# Tuning a minibinder against a hemerythrin-like protein

Our target is a hemerythrin-like domain-containing protein from Bacteroidota, or possibly just one domain of it. The site is a mostly helical surface flanked by loops, where aromatic side chains and leucines lie among lysines and arginines.

Here is the target: METKPLKRHPALQPLSKEHHFALLLCWKFRRGLERQIDPERIGRYVKEMWTHQLEPHFAIEEEYVFAILEEDHKLVQEAIGQHRSLKRLILQDSFTEKSLNRIEETLEAHIRLEERQLFPLVQKAASKEQLERIQVKHDHPIAELPWEDEFWKT

And here is our starting minibinder, 64 residues long: LKYFEELGVSEEAVEIIRIAIEDAYGLDDADEELMEDFFKAFLAKGGSKKPTPDSLQNFYYEDA

Predicted complex (target, then binder):
């Protein structure tokens, strides 16, 4: 393959690294569901991932990244809607196979929308000062959350 | 994914590699040849058989 990789602006690279962890979370969900792991075991993990990684990630995006585009931009509205849907689904009291599938599908679609559509537009529209502000506010990816119950492994 | 099995690369690591390639190239489904070529280049530059999303992303940003 002779195609060159998409070049993510350094200011957005920490967020893109967090997106890769989120897609790996989606894979872990799929593995757990395939192995018929108790949905509550998977749910305990996603709640911790919400608190330690997803919620802080979404907050940075809404305050510093999405603000670069127009508030009524269709992709921004869709991304914020997905943030709200994920919050609602993850913070429920209990989990089923169906609710975990919905979380996984929504999270994967959301990350792909940001990486493939929204972030390229942000890079094109952003001023130098706006990109520097993102980098100052978020200069390193949020640390990976260690997890003892590795239900996605054999 | 026989290439990765022979190298002792875990199933989780294979998925980390797939994620990095799919986002780097804007693909929905990376084929085995692309994954193999990408990882060979990564290893040639001193990459680990236990890659992280961070290490793979740094590799393709630096190689660009």
């Amino acid at each position: 393959m002779e195609t060159k990789p998409l070049k993510r602006h350094p200011a957005l690279q920490p967020l893109s690294k967090e997106h890769h962890f989120a897609l790996l979370l989606c894979w872990k969900f799929r593995r757990g569901l395939e192995r018929q792991i108790d949905p509550e075991r998977i749910g305990r993990y996603v709640k911790e991932m919400w608190t330690h990684q997803l919620e802080p990630h979404f907050a940075i995006e809404e305050e510093y990244v999405f603000a670069i585009l127009e508030e009524d931009h269709k992709l921004v509205q869709e991304a914020i809607g997905q943030h709200r849907s994920l919050k609602r689904l993850i913070l429920q009291d209990s989990f089923t196979e169906k609710s975990l599938n919905r979380i996984e599908e929504t999270l994967e679609a959301h990350i792909r929308l940001e990486e493939r559509q929204l972030f390229p537009l942000v890079q094109k529209a952003a001023s130098k000062e706006q990109l520097e502000r993102i980098q100052v506010k978020h200069d390193h990816p949020i640390a990976e959350l260690p997890w003892e119950d590795e239900f996605w492994k054999t | 994914l026989k290439y990765f099995e022979e190298l002792g690369v875990s199933e989780e690591a294979v998925e980390i590699i797939r994620i990095a390639i799919e986002d780097a190239y804007g693909l929905d489904d990376a084929d085995e040849e692309l994954m193999e070529d990408f990882f060979k280049a990564f290893l040639a530059k001193g990459g680990s058989k236990k890659p992280t999303p961070d290490s793979l992303q740094n590799f393709y940003y630096e190689d660009a």

The binder meets the site mainly through its second and fourth helices. Every structure and every effect on binding that follows comes from computation, not experiment. Each trial is made from the running best and compared with it.

## Trial 1: Y61R

We begin with Y61R, which leaves predicted binding about the same. The tyrosine, in helix 4, rests against target R8 and Q13. Arginine keeps the R8 contact and loses Q13, while bringing like charges together. The complex seems to tolerate that, but we keep the tyrosine.

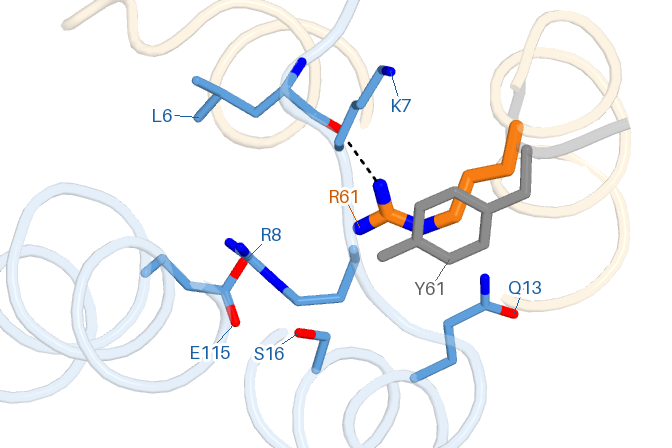
Y61R near target R8 and Q13, with the old side chain gray, the new one orange and target residues blue. These views use one predicted model apiece and draw its polar contacts as dashes; the text goes by what most predictions agree on, which may be fewer bonds.

## Trial 2: N58S

N58S scores level with the starting design. Asparagine in helix 4 hydrogen-bonds to target K17, whereas serine makes no lasting contact. We can infer that this exposed-looking bond adds little, and the running best stands.

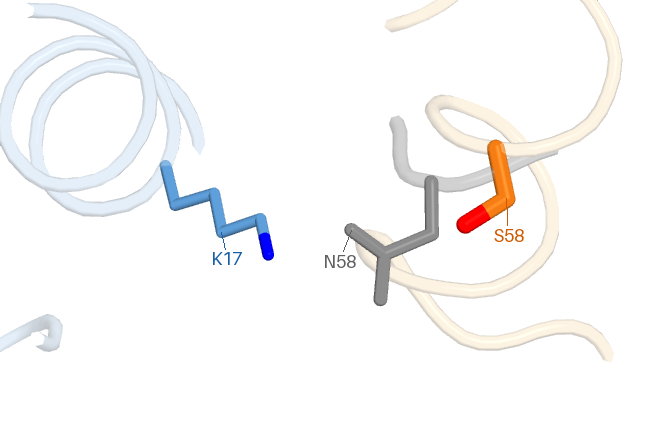
Binder replacement N58S beside target K17.

## Trial 3: Y60W

With Y60W, expected affinity hardly moves. This helix 4 tyrosine only grazes target P5, L6 and H20, while the larger tryptophan settles against P5. Aromatic rings often pair well with proline, but here that brings no clear advantage.

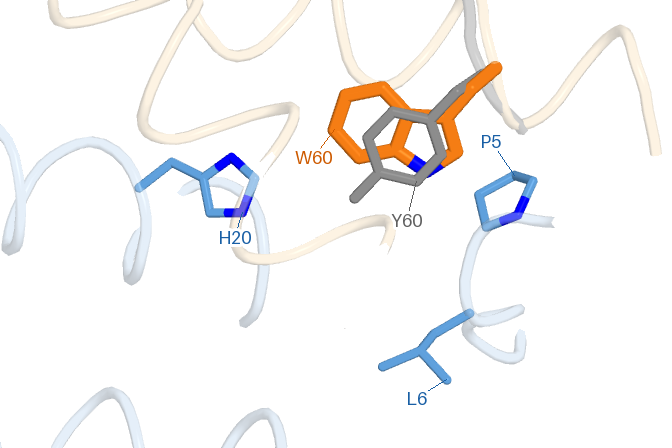
Y60W with target P5, L6 and H20.

## Trial 4: D54T

D54T gives neither a predicted gain nor a loss. Aspartate in helix 4 lies against target K17 and forms a salt bridge with it. Threonine keeps the contact without the charge, so the bridge appears dispensable. We still hold the starting design.

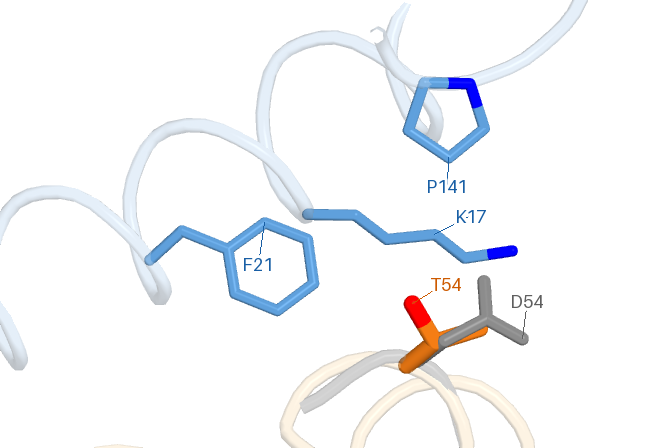
D54T alongside target K17, F21 and P141.

## Trial 5: L27D

L27D is a far better predicted binder and becomes the running best. In the loop after helix 2, leucine hydrogen-bonds through its backbone to target R116; aspartate only brushes that arginine. Elsewhere, binder E12 gains contact with target W152, and binder D23 loses its salt bridge to target R112. These contacts do not explain so large an effect.

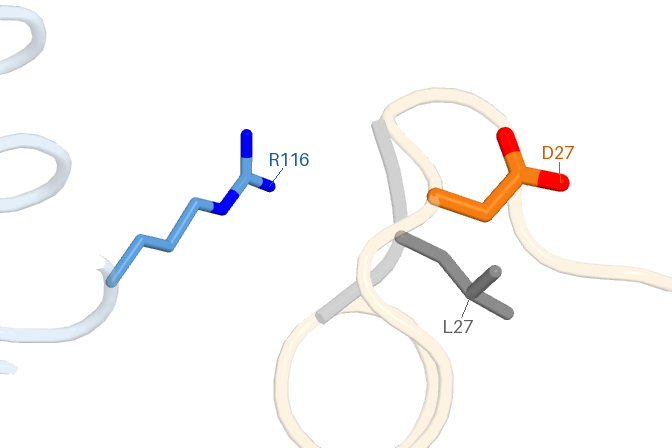
Binder replacement L27D near target R116.

## Trial 6: I21P

I21P brings a large predicted loss, so isoleucine stays. Neither side chain holds on to the target, but the position lies within helix 2, and proline cannot donate the backbone hydrogen bond a helix needs. It probably distorts the helix, which would fit binder D23 slipping from its packing against target H20.

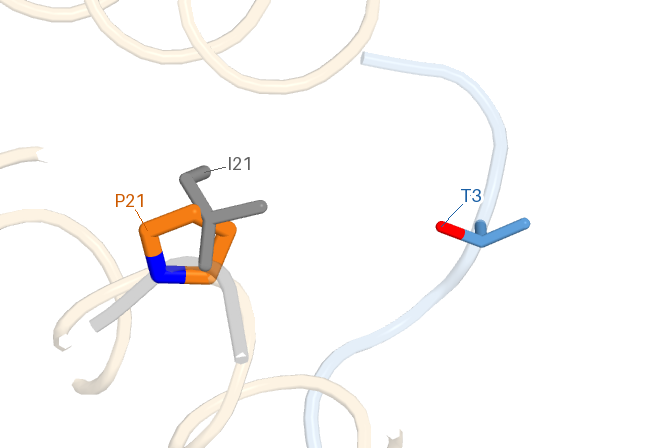
I21P shown with target T3.

## Trial 7: E11V

E11V is expected to reduce affinity sharply, and we leave it behind. Glutamate in helix 2 lies against target W27 and forms a salt bridge with target R31. Valine keeps only the tryptophan contact. The missing bridge may matter, but valine is also branched near the backbone and a poor helix former, and this trial cannot separate those causes.

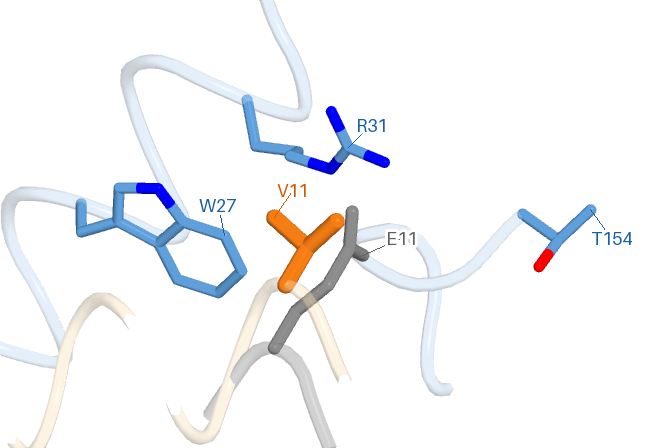
E11V beside target W27 and R31.

## Trial 8: D23E

D23E scores above the running best and is carried forward. Aspartate in helix 2 touches and hydrogen-bonds to target H20. Glutamate gives up that bond, but lies against target H20 and L23 and forms salt bridges with target R112 and R116. Both acids sit near the target's negative E115. The extra methylene probably helps by delivering the charge to the arginines.

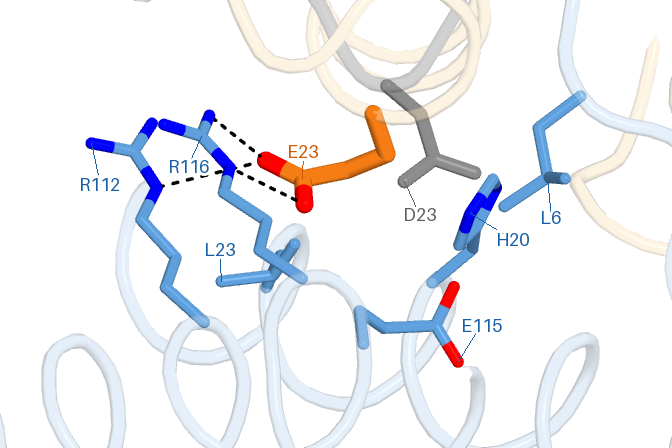
D23E among target H20, L23, R112, E115 and R116.

## Trial 9: E23V

At the same position, E23V is predicted to destabilize the complex severely. The salt bridges to target R112 and R116 disappear, and valine only skims target L6, H20, L23 and E115. A short, branched, nonpolar side chain seems to lack both the reach and the chemistry for this spot. Glutamate stays.

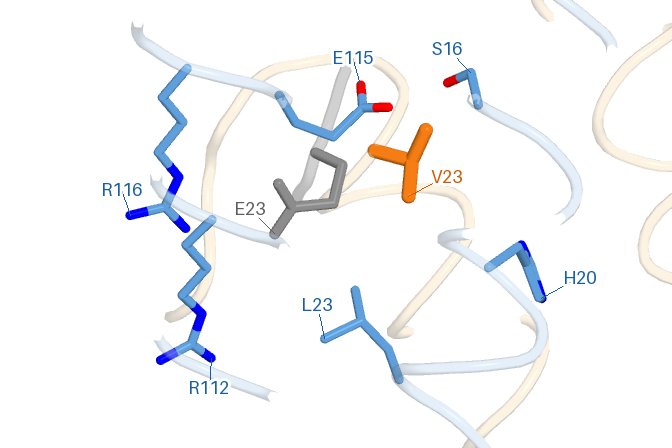
E23V with target H20, L23, R112, E115 and R116.

## Trial 10: A20L

A20L is expected to enhance affinity, and it joins the running best. Alanine in helix 2 scarcely reaches target H20, while leucine sits against it, plausibly filling space beside the ring. Binder Q57 also regains contact with target F21 and a hydrogen bond to the backbone of target K17.

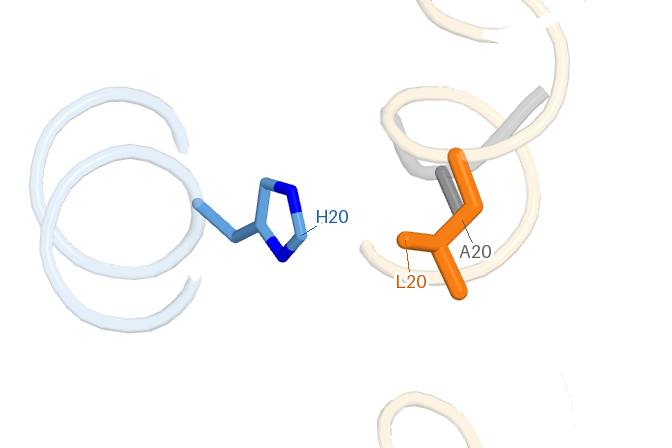
Binder replacement A20L next to target H20.

## Trial 11: D54Q

D54Q makes no real difference to predicted binding. By now the aspartate has no persistent partner on the target, and glutamine only just meets target E144. Removing a negative charge near that glutamate is apparently not enough, so the running best is unchanged.

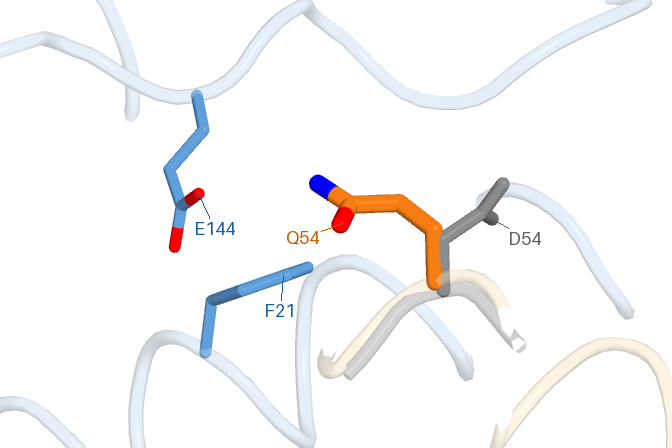
D54Q near target F21 and E144.

## Trial 12: D54Q and A64Y

Together, D54Q and A64Y give a predicted gain, and both are carried forward. Neither old residue keeps a target contact. Now Q54 hydrogen-bonds to target E144, and Y64, at the binder's C-terminus, leans on target P5. Binder Y25 also meets that proline, and binder A24 and Y60 hydrogen-bond to the backbone of target L6.

Because D54Q alone is neutral in the same design, the tyrosine seems to make the difference, perhaps by steadying the target's N-terminal loop. We cannot tell whether it needs the glutamine's help.

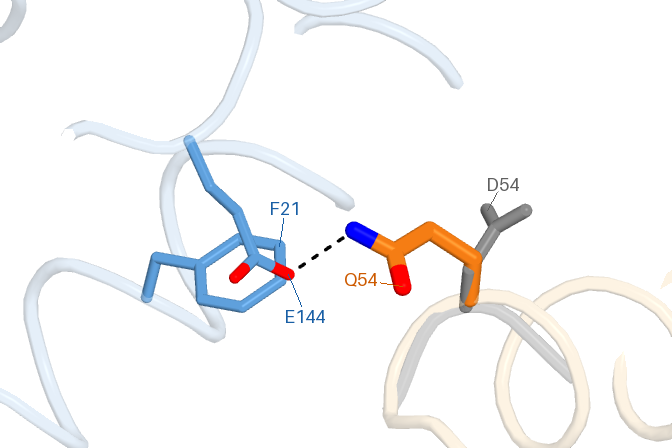
The D54Q replacement of this pair, with target F21 and E144.

## Trial 13: E11H

E11H scores on a par with the running best, which keeps its glutamate. Histidine preserves the contact with target W27 and loses the salt bridge to target R31. Recall that valine does the same, in an earlier design, at a large predicted cost. That suggests valine's trouble lies more in its shape or nonpolar character than in the missing bridge.

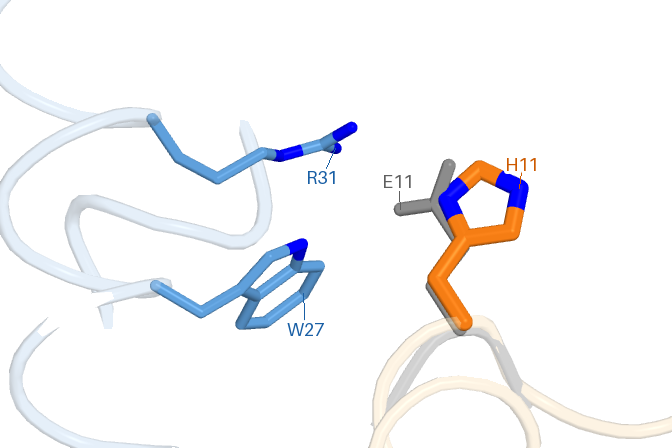
E11H alongside target W27 and R31.

## Trial 14: Y60W

Y60W, in this newer setting, again leaves expected affinity about where it is. The tyrosine now hydrogen-bonds to the backbone of target L6, and engages target K7 through packing and a backbone hydrogen bond. Tryptophan keeps none of this. New contacts elsewhere, including binder I16 with target H20 and binder I19 with target L24, may compensate. We retain tyrosine.

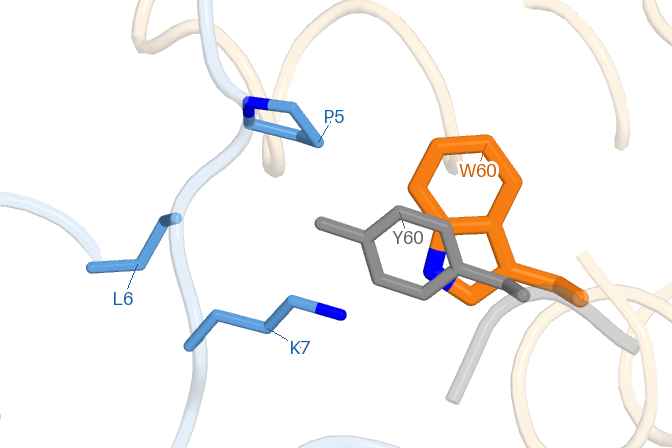
Y60W beside target P5, L6 and K7.

## Trial 15: Y60E

Y60E makes a much poorer predicted binder and is set aside. Glutamate loses the contacts with target L6 and K7, but so does tryptophan, with similar shifts elsewhere, so those losses do not explain the difference. Perhaps helix 4 needs a bulky aromatic here, or tolerates a negative charge badly.

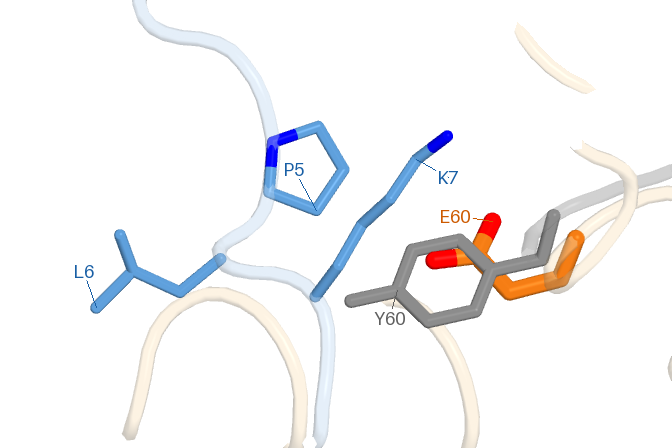
Y60E near target P5, L6 and K7.

## Trial 16: E23K

The charge reversal E23K scores below the running best. In the current model, glutamate hydrogen-bonds to target H20 and sits near target E115. Lysine touches H20 without that bond and forms a salt bridge with E115, but it also approaches target R8. The surrounding arginines probably make a positive charge unwelcome overall, and glutamate remains.

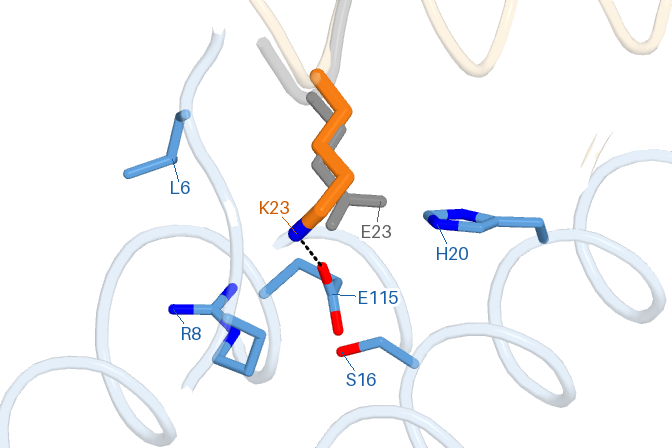
E23K among target R8, H20 and E115.

## Trial 17: D27L

D27L, which restores the starting residue, is predicted to stabilize the complex and gives us a new running best. Aspartate's glancing contact with target R116 becomes a backbone hydrogen bond again. Binder E12 and I19 also gain contact with target L24, and binder I16 with target H20, though some other contacts are lost.

Notice that the opposite replacement gives a large predicted gain in trial 5. Binder positions 20, 23, 54 and 64 have since changed, so the preference seems to depend on context. Perhaps binder E23 now supplies enough negative charge near target R116, but no trial tests that directly.

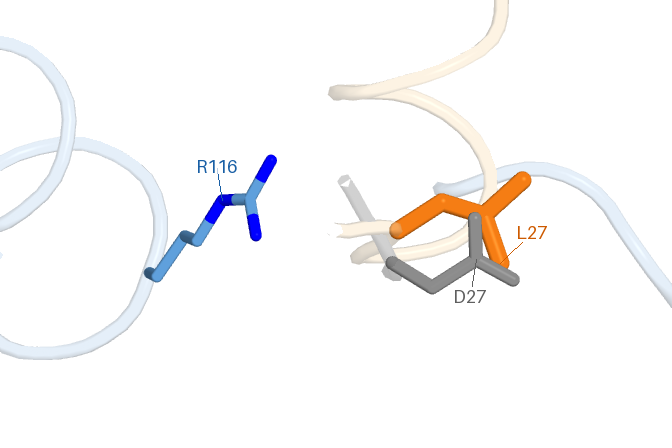
Binder replacement D27L beside target R116.

## Trial 18: Y61E

Y61E is about as good a predicted binder as the running best, so tyrosine stays. Its ring lies against target Q13, K17 and H20, whereas glutamate keeps only Q13 and adds a hydrogen bond to it. With arginine also tolerated earlier, this position appears fairly indifferent to charge.

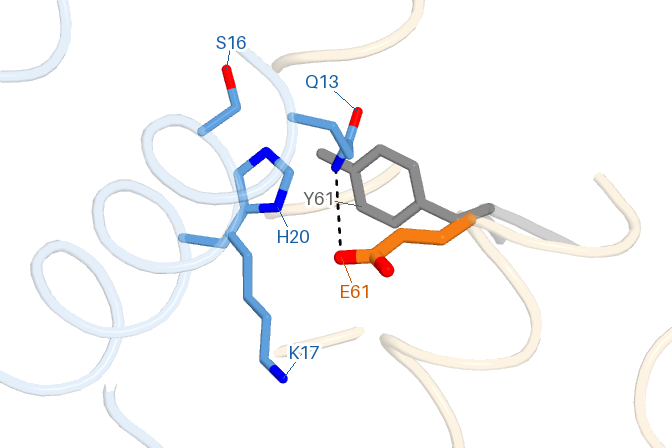
Y61E with target Q13, S16, K17 and H20.

## What this target wants from a binder

The overall best is the design from trial 17. It carries A20L, D23E, D54Q and A64Y, and it is a far better predicted binder than the start, with a confidently modelled interface.

Here is its sequence: LKYFEELGVSEEAVEIIRILIEEAYGLDDADEELMEDFFKAFLAKGGSKKPTPQSLQNFYYEDY

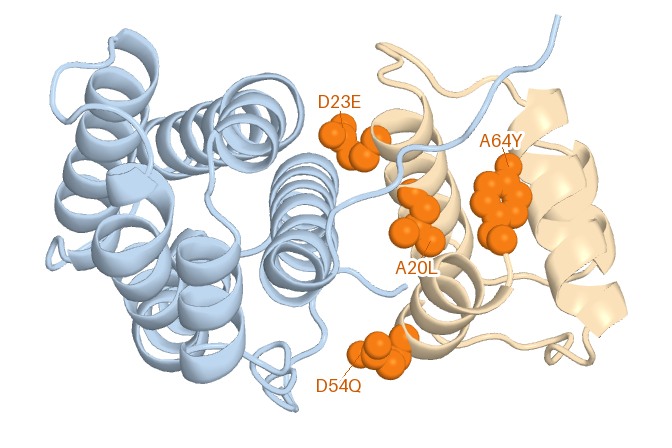
The whole final complex, with the target pale blue, the binder pale orange and side chains that differ from the start as orange spheres.

The predictions favor a helix 2 with a nonpolar center and acidic flanks. Binder I16, I19 and L20 together cover target H20, L23 and L24, with leucine preferred to alanine at binder position 20. At one end, binder E11, E12 and E15 surround target W27 and pair with target R31, K28 and R30, respectively. At the other, binder E22, E23 and the loop residue D28 face target R112 and R116. Of these acids, only positions 11 and 23 are varied: the first also accepts histidine, while the second does best with glutamate's length and charge.

Along the target's N-terminal loop, the models favor aromatic rings, binder Y25 and Y64, against target P5, and a backbone pairing of binder A24 with target L6. In helix 4, binder P53 and Q57 meet target F21, position 60 appears to want an aromatic, and positions 54, 58 and 61 tolerate the polar replacements tried.

The predictions argue against proline at binder position 21, valine at 11 or 23, lysine at 23 and glutamate at 60. At binder position 27, they favor leucine in the final setting and aspartate in the starting one, so that choice is worth revisiting whenever the surrounding interface changes.